# Tuning a nanobody against a RES/Xre antitoxin

The target was the antitoxin of a type II RES/Xre toxin-antitoxin system from Acidobacteriaceae.

Target sequence: MSSATTASTAHASENFAYDWKAVEKGIPLSALEKFSAYSDISMKELLEVVIPPRTLKHRRERKEPLSLDESDRLARVARIYELAVRVYGDRDDGREWLTGPKKRFEGRTALSMLRSESGQRVVEEFLYQIDEGVFA

Starting nanobody, numbered sequentially along the chain: QVQLVESGGGLVQAGGSLRLSCAASGFTSRIVVMAWYRQAPGKEREWVAAIINSRGKIKYADSVKGRFTISRDNAKNTVYLQMNSLKPEDTAVYYCYVIDNDEYWGQGTQVTVSA

Predicted starting complex, target first:
Amino acid sequence: MSSATTASTAHASENFAYDWKAVEKGIPLSALEKFSAYSDISMKELLEVVIPPRTLKHRRERKEPLSLDESDRLARVARIYELAVRVYGDRDDGREWLTGPKKRFEGRTALSMLRSESGQRVVEEFLYQIDEGVFA
Amino acid sequence: QVQLVESGGGLVQAGGSLRLSCAASGFTSRIVVMAWYRQAPGKEREWVAAIINSRGKIKYADSVKGRFTISRDNAKNTVYLQMNSLKPEDTAVYYCYVIDNDEYWGQGTQVTVSA
Repeated sequence: MSSATTASTAHASENFAYDWKAVEKGIPLSALEKFSAYSDISMKELLEVVIPPRTLKHRRERKEPLSLDESDRLARVARIYELAVRVYGDRDDGREWLTGPKKRFEGRTALSMLRSESGQRVVEEFLYQIDEGVFA
Repeated sequence: QVQLVESGGGLVQAGGSLRLSCAASGFTSRIVVMAWYRQAPGKEREWVAAIINSRGKIKYADSVKGRFTISRDNAKNTVYLQMNSLKPEDTAVYYCYVIDNDEYWGQGTQVTVSA
């Protein structure tokens, strides 16, 4: 019988580190509001990346979770948020960096870059460069 | 408007010392990284030292560790690079690099170390 402890088990409803099973199954819609409150990234900002507002309304009416692609984008946002917070050293600085426009991204926010995997790689690379002190 | 003004470069004999300064002004966001890079003639620009302000973390390139000291005066938004035991290999243009919500480069200051 595998161990199931509250502290050691990654669980979609208990934290924001979503594994492949959580994404494949569909992350609950309530995770959007919970992550928004946790990160202080507004619902407006999250919905621009994760799910269109009218699609969210439809999902709520049908009591459906986020789709696979929507769940993947939320998981991506959550992972990059935690990385930014770690690199910048506190949650307000990490959030401010993620949501502010950047010359490096041609006026886009780092958050908006997370709509795609290639955008995520560019954002991640920059954060790792800051964290390791290796600036090109 | 954002400005980075480097100073303190010059000509010095091997074994000597120089202190570089970079005064940062016009920033409306919190500065979270202040760093020095250098570029020798015909070479790529390389990182030298950094202060990651939000973490209180200071890092050095291996080639300067023990010889160079980076420091910051928060009241003046000024970063310093104290360069001791200078070698001819340290000859380069030294650039200030600052990150707030975005990133900025200074125009550079020349350091020349004669044999």

All structures and binding effects described here came from computed models of the complex, not from measurements.

## CDR3 and the target's P101–R104 loop

The first mutant carried two replacements in the nanobody, V33L and D102E. V33, in CDR1, only grazed target I130, while D102, in CDR3, lay against target K102 and K103 and hydrogen-bonded to the K103 backbone. The mutant scored about level with the starting design, which remained the parent sequence, the best so far and the basis for the next mutant. L33 made fuller contact with I130, E102 kept the aspartate's contacts, and binder W47 reached target F135. The added packing brought no net gain.

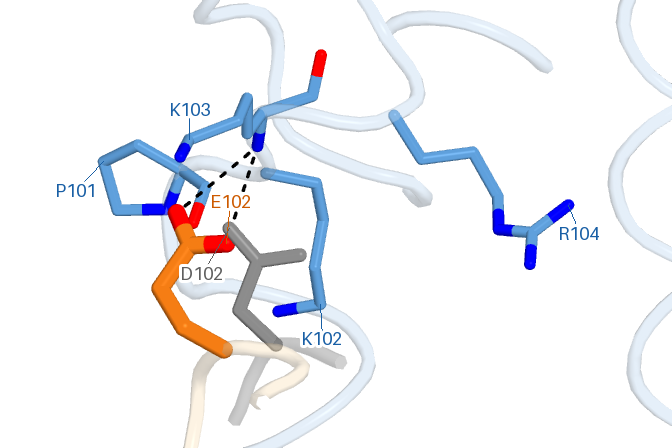
Binder replacement D102E beside target P101, K102, K103 and R104, with the old side chain in gray, the new one in orange and target residues in blue. In every panel, a dashed line is a polar contact in that particular model; the text follows the consensus of the predictions, so the two can differ.

Next came N101G. Binder N101 had rested on target G100 and formed hydrogen bonds with target P101 and K102. The replacement was predicted to weaken binding and was dropped. Glycine made only faint contact with target W97 and K102, and binder E103 lost its packing against target F126. Removing the side chain probably left space unfilled and made CDR3 more flexible.

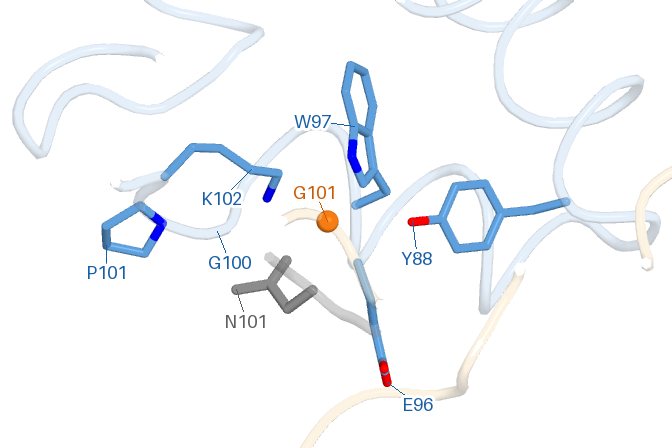
Binder replacement N101G among target Y88, E96, W97, G100, P101 and K102.

## The target's I130–G133 segment and its basic loop

In CDR2, I52N replaced an isoleucine that sat at the edge of contact with target V87, I130 and D131. This mutant was predicted to bind much more tightly and became the parent sequence. N52 hydrogen-bonded to the backbone of I130 and D131. Elsewhere, binder R30 gained a hydrogen bond to the target Y88 backbone, and binder V33 and A50 settled against target I130 and G133, respectively. Binder W47 parted from target G133, as did binder E103 from target F126. The likely explanation was that an amide could satisfy exposed backbone groups, which a hydrocarbon of similar size could not.

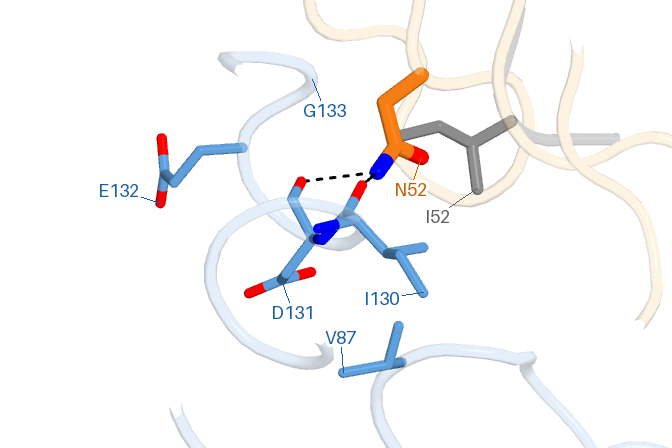
Binder replacement I52N with target V87 and I130 through G133.

S29N and D102G were then made together. Binder S29 had only brushed target E96, whereas D102 lay against target K102 and K103, holding the latter by a hydrogen bond to its backbone and, in this parent, a salt bridge. The pair was strongly disfavored by the calculation and was discarded. N29 was only marginally near target K102, and G102 retained little contact with the loop. Binder N101 lost its backbone hydrogen bond to target K102, and binder K59 its salt bridge to target E132, although binder W47 and A50 gained contact with target F135. Loss of the aspartate seemed the likelier cause, but neither replacement was tested alone.

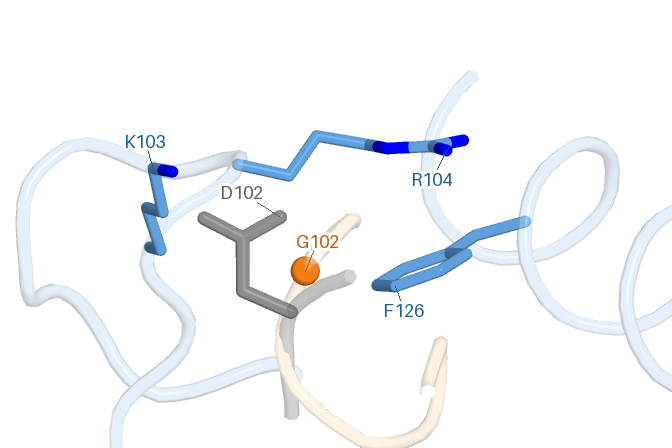
Binder replacement D102G near target K103, R104 and F126, with the old binder superimposed on the new pose.

The following mutant combined S54T and R55K in CDR2. S54 had hydrogen-bonded to the backbone of target V87, and R55 had formed a salt bridge with target D131 while lying close to the like-charged target R86. The mutant scored above the parent sequence, and both replacements were carried forward. T54 gave up the hydrogen bond, K55 kept the arginine's contacts, and binder W47 and A50 came to rest on target F135. A small shift that improved packing may have helped, but the contacts at the replaced positions did not explain the gain.

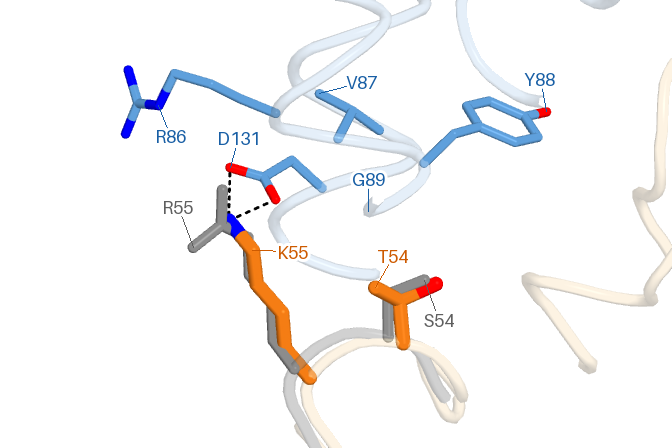
Binder replacements S54T and R55K with target R86 through G89 and D131.

K55R was next paired with D102E. Binder K55 had bridged to target D131, and binder D102 had its packing, hydrogen bond and salt bridge at target K103. The combination was expected to reduce affinity greatly and was not kept. R55 still paired with D131, but E102 retained only the hydrogen bond. The binder also lost packing from A50 to target F135 and from I99 to target F126, along with the backbone hydrogen bond from its E103 to target K103. The longer glutamate may have displaced CDR3, but D102E had been tolerated alongside V33L, so any such effect depended on the surrounding sequence.

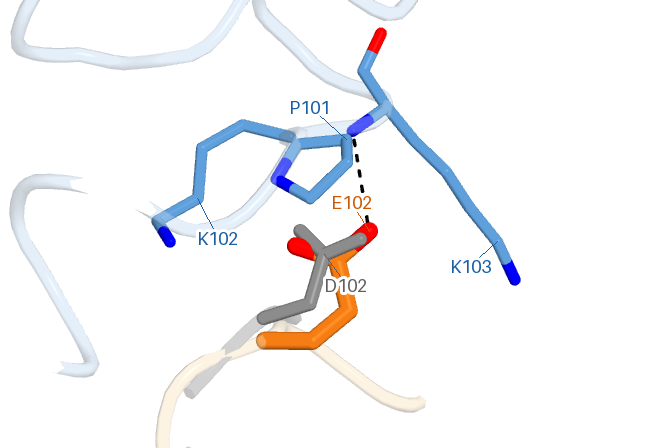
Binder replacement D102E next to target P101, K102 and K103.

## Charge pairs at target E132 and R104

K57R exchanged a CDR2 lysine that formed a salt bridge with target E132. Predicted binding was essentially unchanged, so the parent sequence kept K57. The arginine lay along E132 and engaged target D131 through a salt bridge and a hydrogen bond to its backbone. It appeared to have traded one acidic partner for another.

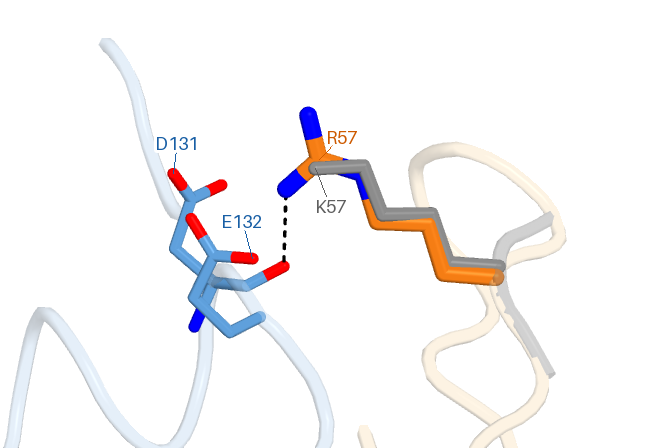
Binder replacement K57R beside target D131 and E132.

E103Q removed a charge from CDR3 while nearly preserving the side chain's shape. Binder E103 had leaned on target R104, formed a salt bridge with it, and made a backbone hydrogen bond to target K103. The mutant scored far below the parent sequence and was set aside. The model could not place it reliably, so its new contacts were unknown. Because the chemical change was so small, the result suggested that the negative charge facing R104 mattered.

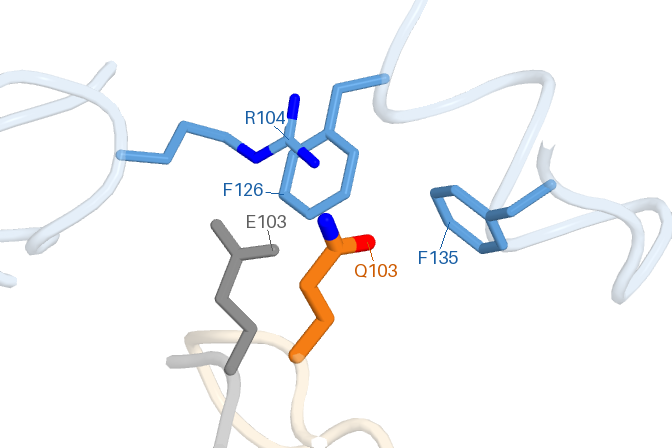
Binder replacement E103Q with target R104, F126 and F135.

## The helical surface around target Y88 and W97

D100N and N101M changed adjacent CDR3 residues. In this parent, D100 made a backbone hydrogen bond to target Y88, while N101 touched target W97 and made a backbone hydrogen bond to target K102. The pair was predicted to strengthen binding and entered the parent sequence. Those hydrogen bonds survived, and M101 spread across target Y88, D93, E96 and W97, although binder D102 lost its salt bridge to target K103. Methionine's flexible, nonpolar side chain suits aromatic rings and the carbon stems of acidic residues. Better filling of this site would also fit the earlier glycine result, but the contribution of D100N was not isolated.

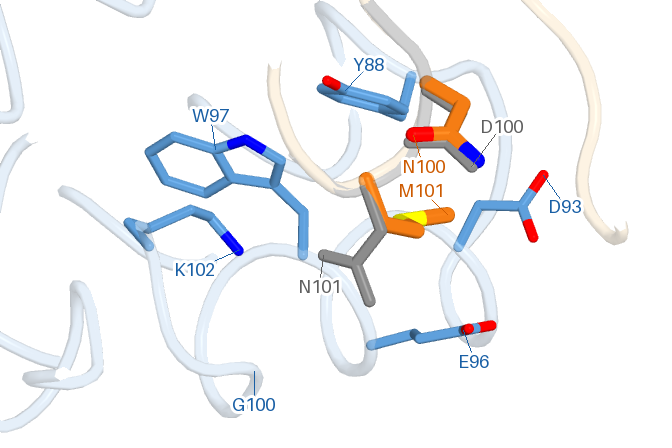
Binder replacements D100N and N101M among target Y88, D93, E96, W97, G100 and K102.

## CDR1 and CDR2 along the target's C-terminal end

K57L put a nonpolar residue where the binder's lysine had rested against target E132 and formed a salt bridge. The calculation had no clear preference, and the parent sequence stood. L57 scarcely reached target D131 and E132, and binder A50 lost contact with target G133. With both arginine and leucine tolerated, this salt bridge probably contributed little, as is common for charge pairs exposed to water.

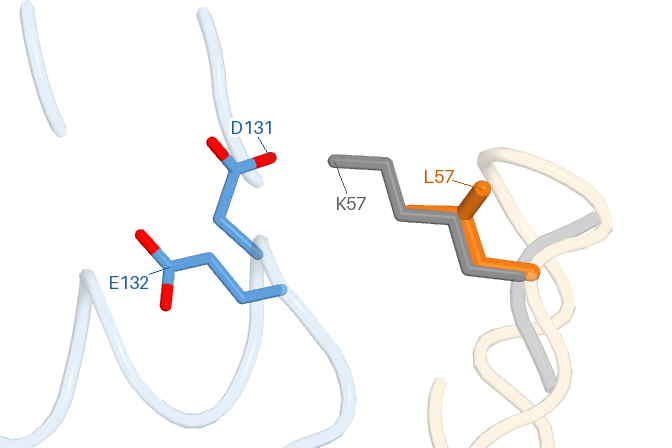
Binder replacement K57L beside target D131 and E132.

Another mutant joined V33T with K59Y. Binder V33 had nestled against target I130 and F135, while binder K59 had paired with target E132 and stretched over G133 and V134. The mutant was predicted to bind more weakly and was dropped. T33 kept only F135, and Y59 touched E132 and G133 without a salt bridge. Binder W47, A50 and K57 each lost some packing, while binder Y37 gained contact with F135 and D102 regained its salt bridge. Either a polar hydroxyl in a hydrophobic patch or the missing positive charge could have been responsible.

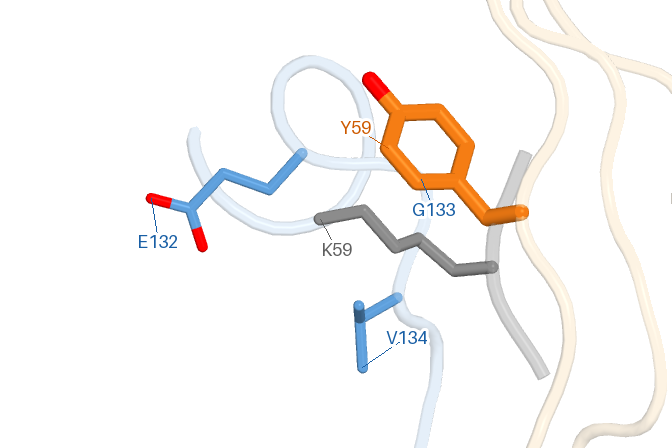
Binder replacement K59Y with target E132, G133 and V134.

V32M lengthened a CDR1 side chain that sat against target Y88. It was expected to leave affinity about the same and was not adopted. M32 kept Y88 and also reached target I130. Binder D102 recovered its salt bridge to target K103, while binder K57 lost packing against target E132. There seemed to be room for a longer side chain, but little reward for filling it.

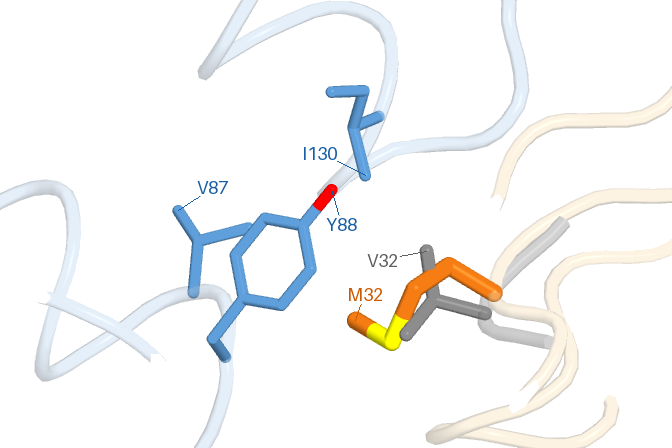
Binder replacement V32M near target V87, Y88 and I130.

V32L was then combined with Y104D in CDR3. Binder V32 had contacted target Y88, and binder Y104 had lain against target K103. This mutant was disfavored by the calculation, leaving the parent sequence in place. L32 touched Y88 and target I130, as methionine had, D104 formed a salt bridge with K103, and binder E103 gained contact with target F126. Since V32M had been neutral, suspicion fell on Y104D, though it was not tested alone. An aromatic ring lying along a lysine can be worth more than an exposed charge pair.

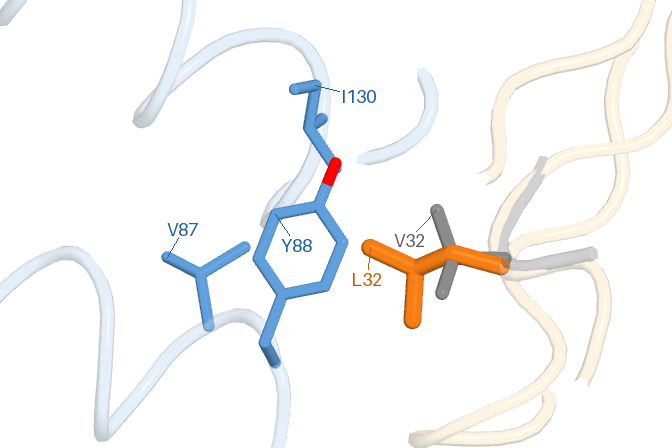
Binder replacement V32L near target V87, Y88 and I130.

K55R and K57L were made together in CDR2. K55 had bridged to target D131 and hydrogen-bonded to the backbone of target R86, near that residue's positive charge, while K57 had paired with target E132. The mutant scored on a par with the parent sequence, which was retained. R55 kept only the D131 salt bridge, and L57 again made little contact. Either basic residue thus seemed acceptable at position 55, which argued against blaming arginine alone for the earlier K55R and D102E result.

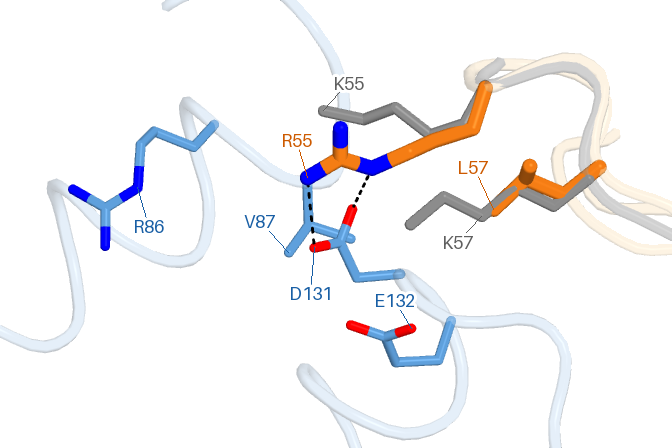
Binder replacements K55R and K57L with target R86, V87, D131 and E132.

## Contacts with target Y88 and R104

The next mutant carried V32I and E103G. Binder V32 had rested on target Y88, and binder E103 had held target R104 by packing and a salt bridge, and target K103 by a backbone hydrogen bond. The pair was predicted to weaken binding sharply and was rejected. I32 still touched Y88, but G103 only skimmed K103, and binder W47, K57 and K59 lost packing along the target's C-terminal end. Given the E103Q result and the tolerance of methionine at position 32, the missing glutamate was the probable cause.

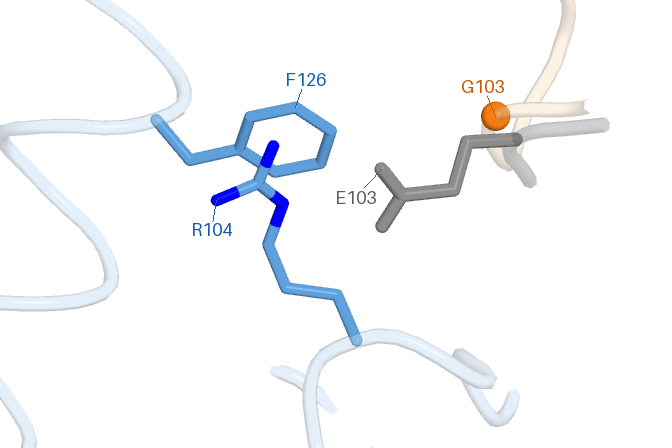
Binder replacement E103G with target R104 and F126.

N100A shortened a CDR3 residue whose backbone hydrogen-bonded to target Y88. Predicted binding stayed about the same, and the parent sequence kept N100. Alanine made the same hydrogen bond, presumably because a main-chain contact did not require the asparagine side chain.

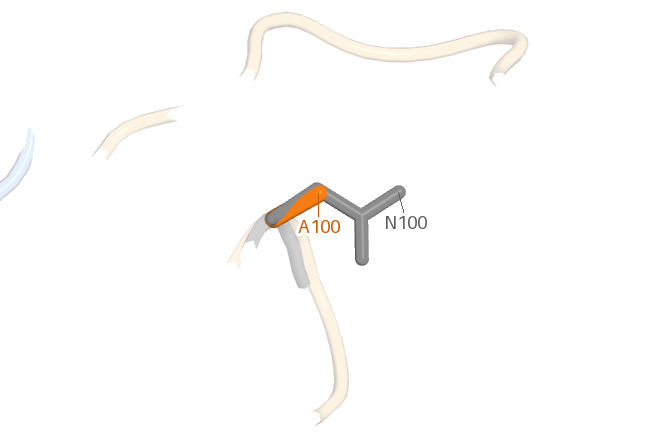
Binder replacement N100A, with no target residue close enough to be drawn.

## The interface as a whole

The best design carried I52N, S54T, R55K, D100N and N101M. It scored far above the starting nanobody, and its interface was predicted with confidence.

Final sequence: QVQLVESGGGLVQAGGSLRLSCAASGFTSRIVVMAWYRQAPGKEREWVAAINNTKGKIKYADSVKGRFTISRDNAKNTVYLQMNSLKPEDTAVYYCYVINMDEYWGQGTQVTVSA

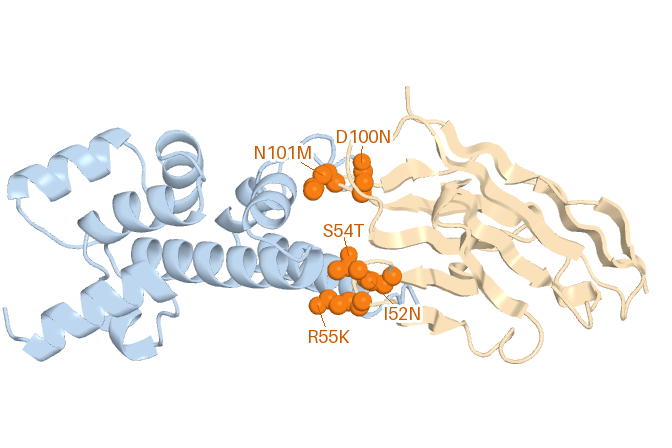
The whole final complex, with the target in pale blue, the binder in pale orange and side chains that differ from the start as orange spheres.

The predictions favored a binder with a small hydrogen-bonding side chain, asparagine, at position 52, facing the target backbone around I130, and a glutamate at 103, facing target R104. Single replacements supported both preferences. With less certainty, because the replacements came in pairs, they favored methionine at binder position 101 against target Y88 and W97, aspartate at 102 and tyrosine at 104 along target K103, and lysine at 59 beside target E132. Binder V33, W47, A50, Y97 and I99 supplied a largely nonpolar surface for target F135, and a basic residue at binder position 55 paired with target D131.

Binder positions 32, 57 and 100 tolerated change, and added contacts at 32 and 57 brought no predicted benefit. The calculations argued against removing the charge at binder position 103 and against glycine at 101 through 103. More tentatively, they argued against lengthening D102, making V33 polar, or trading the ring of Y104 for a charge.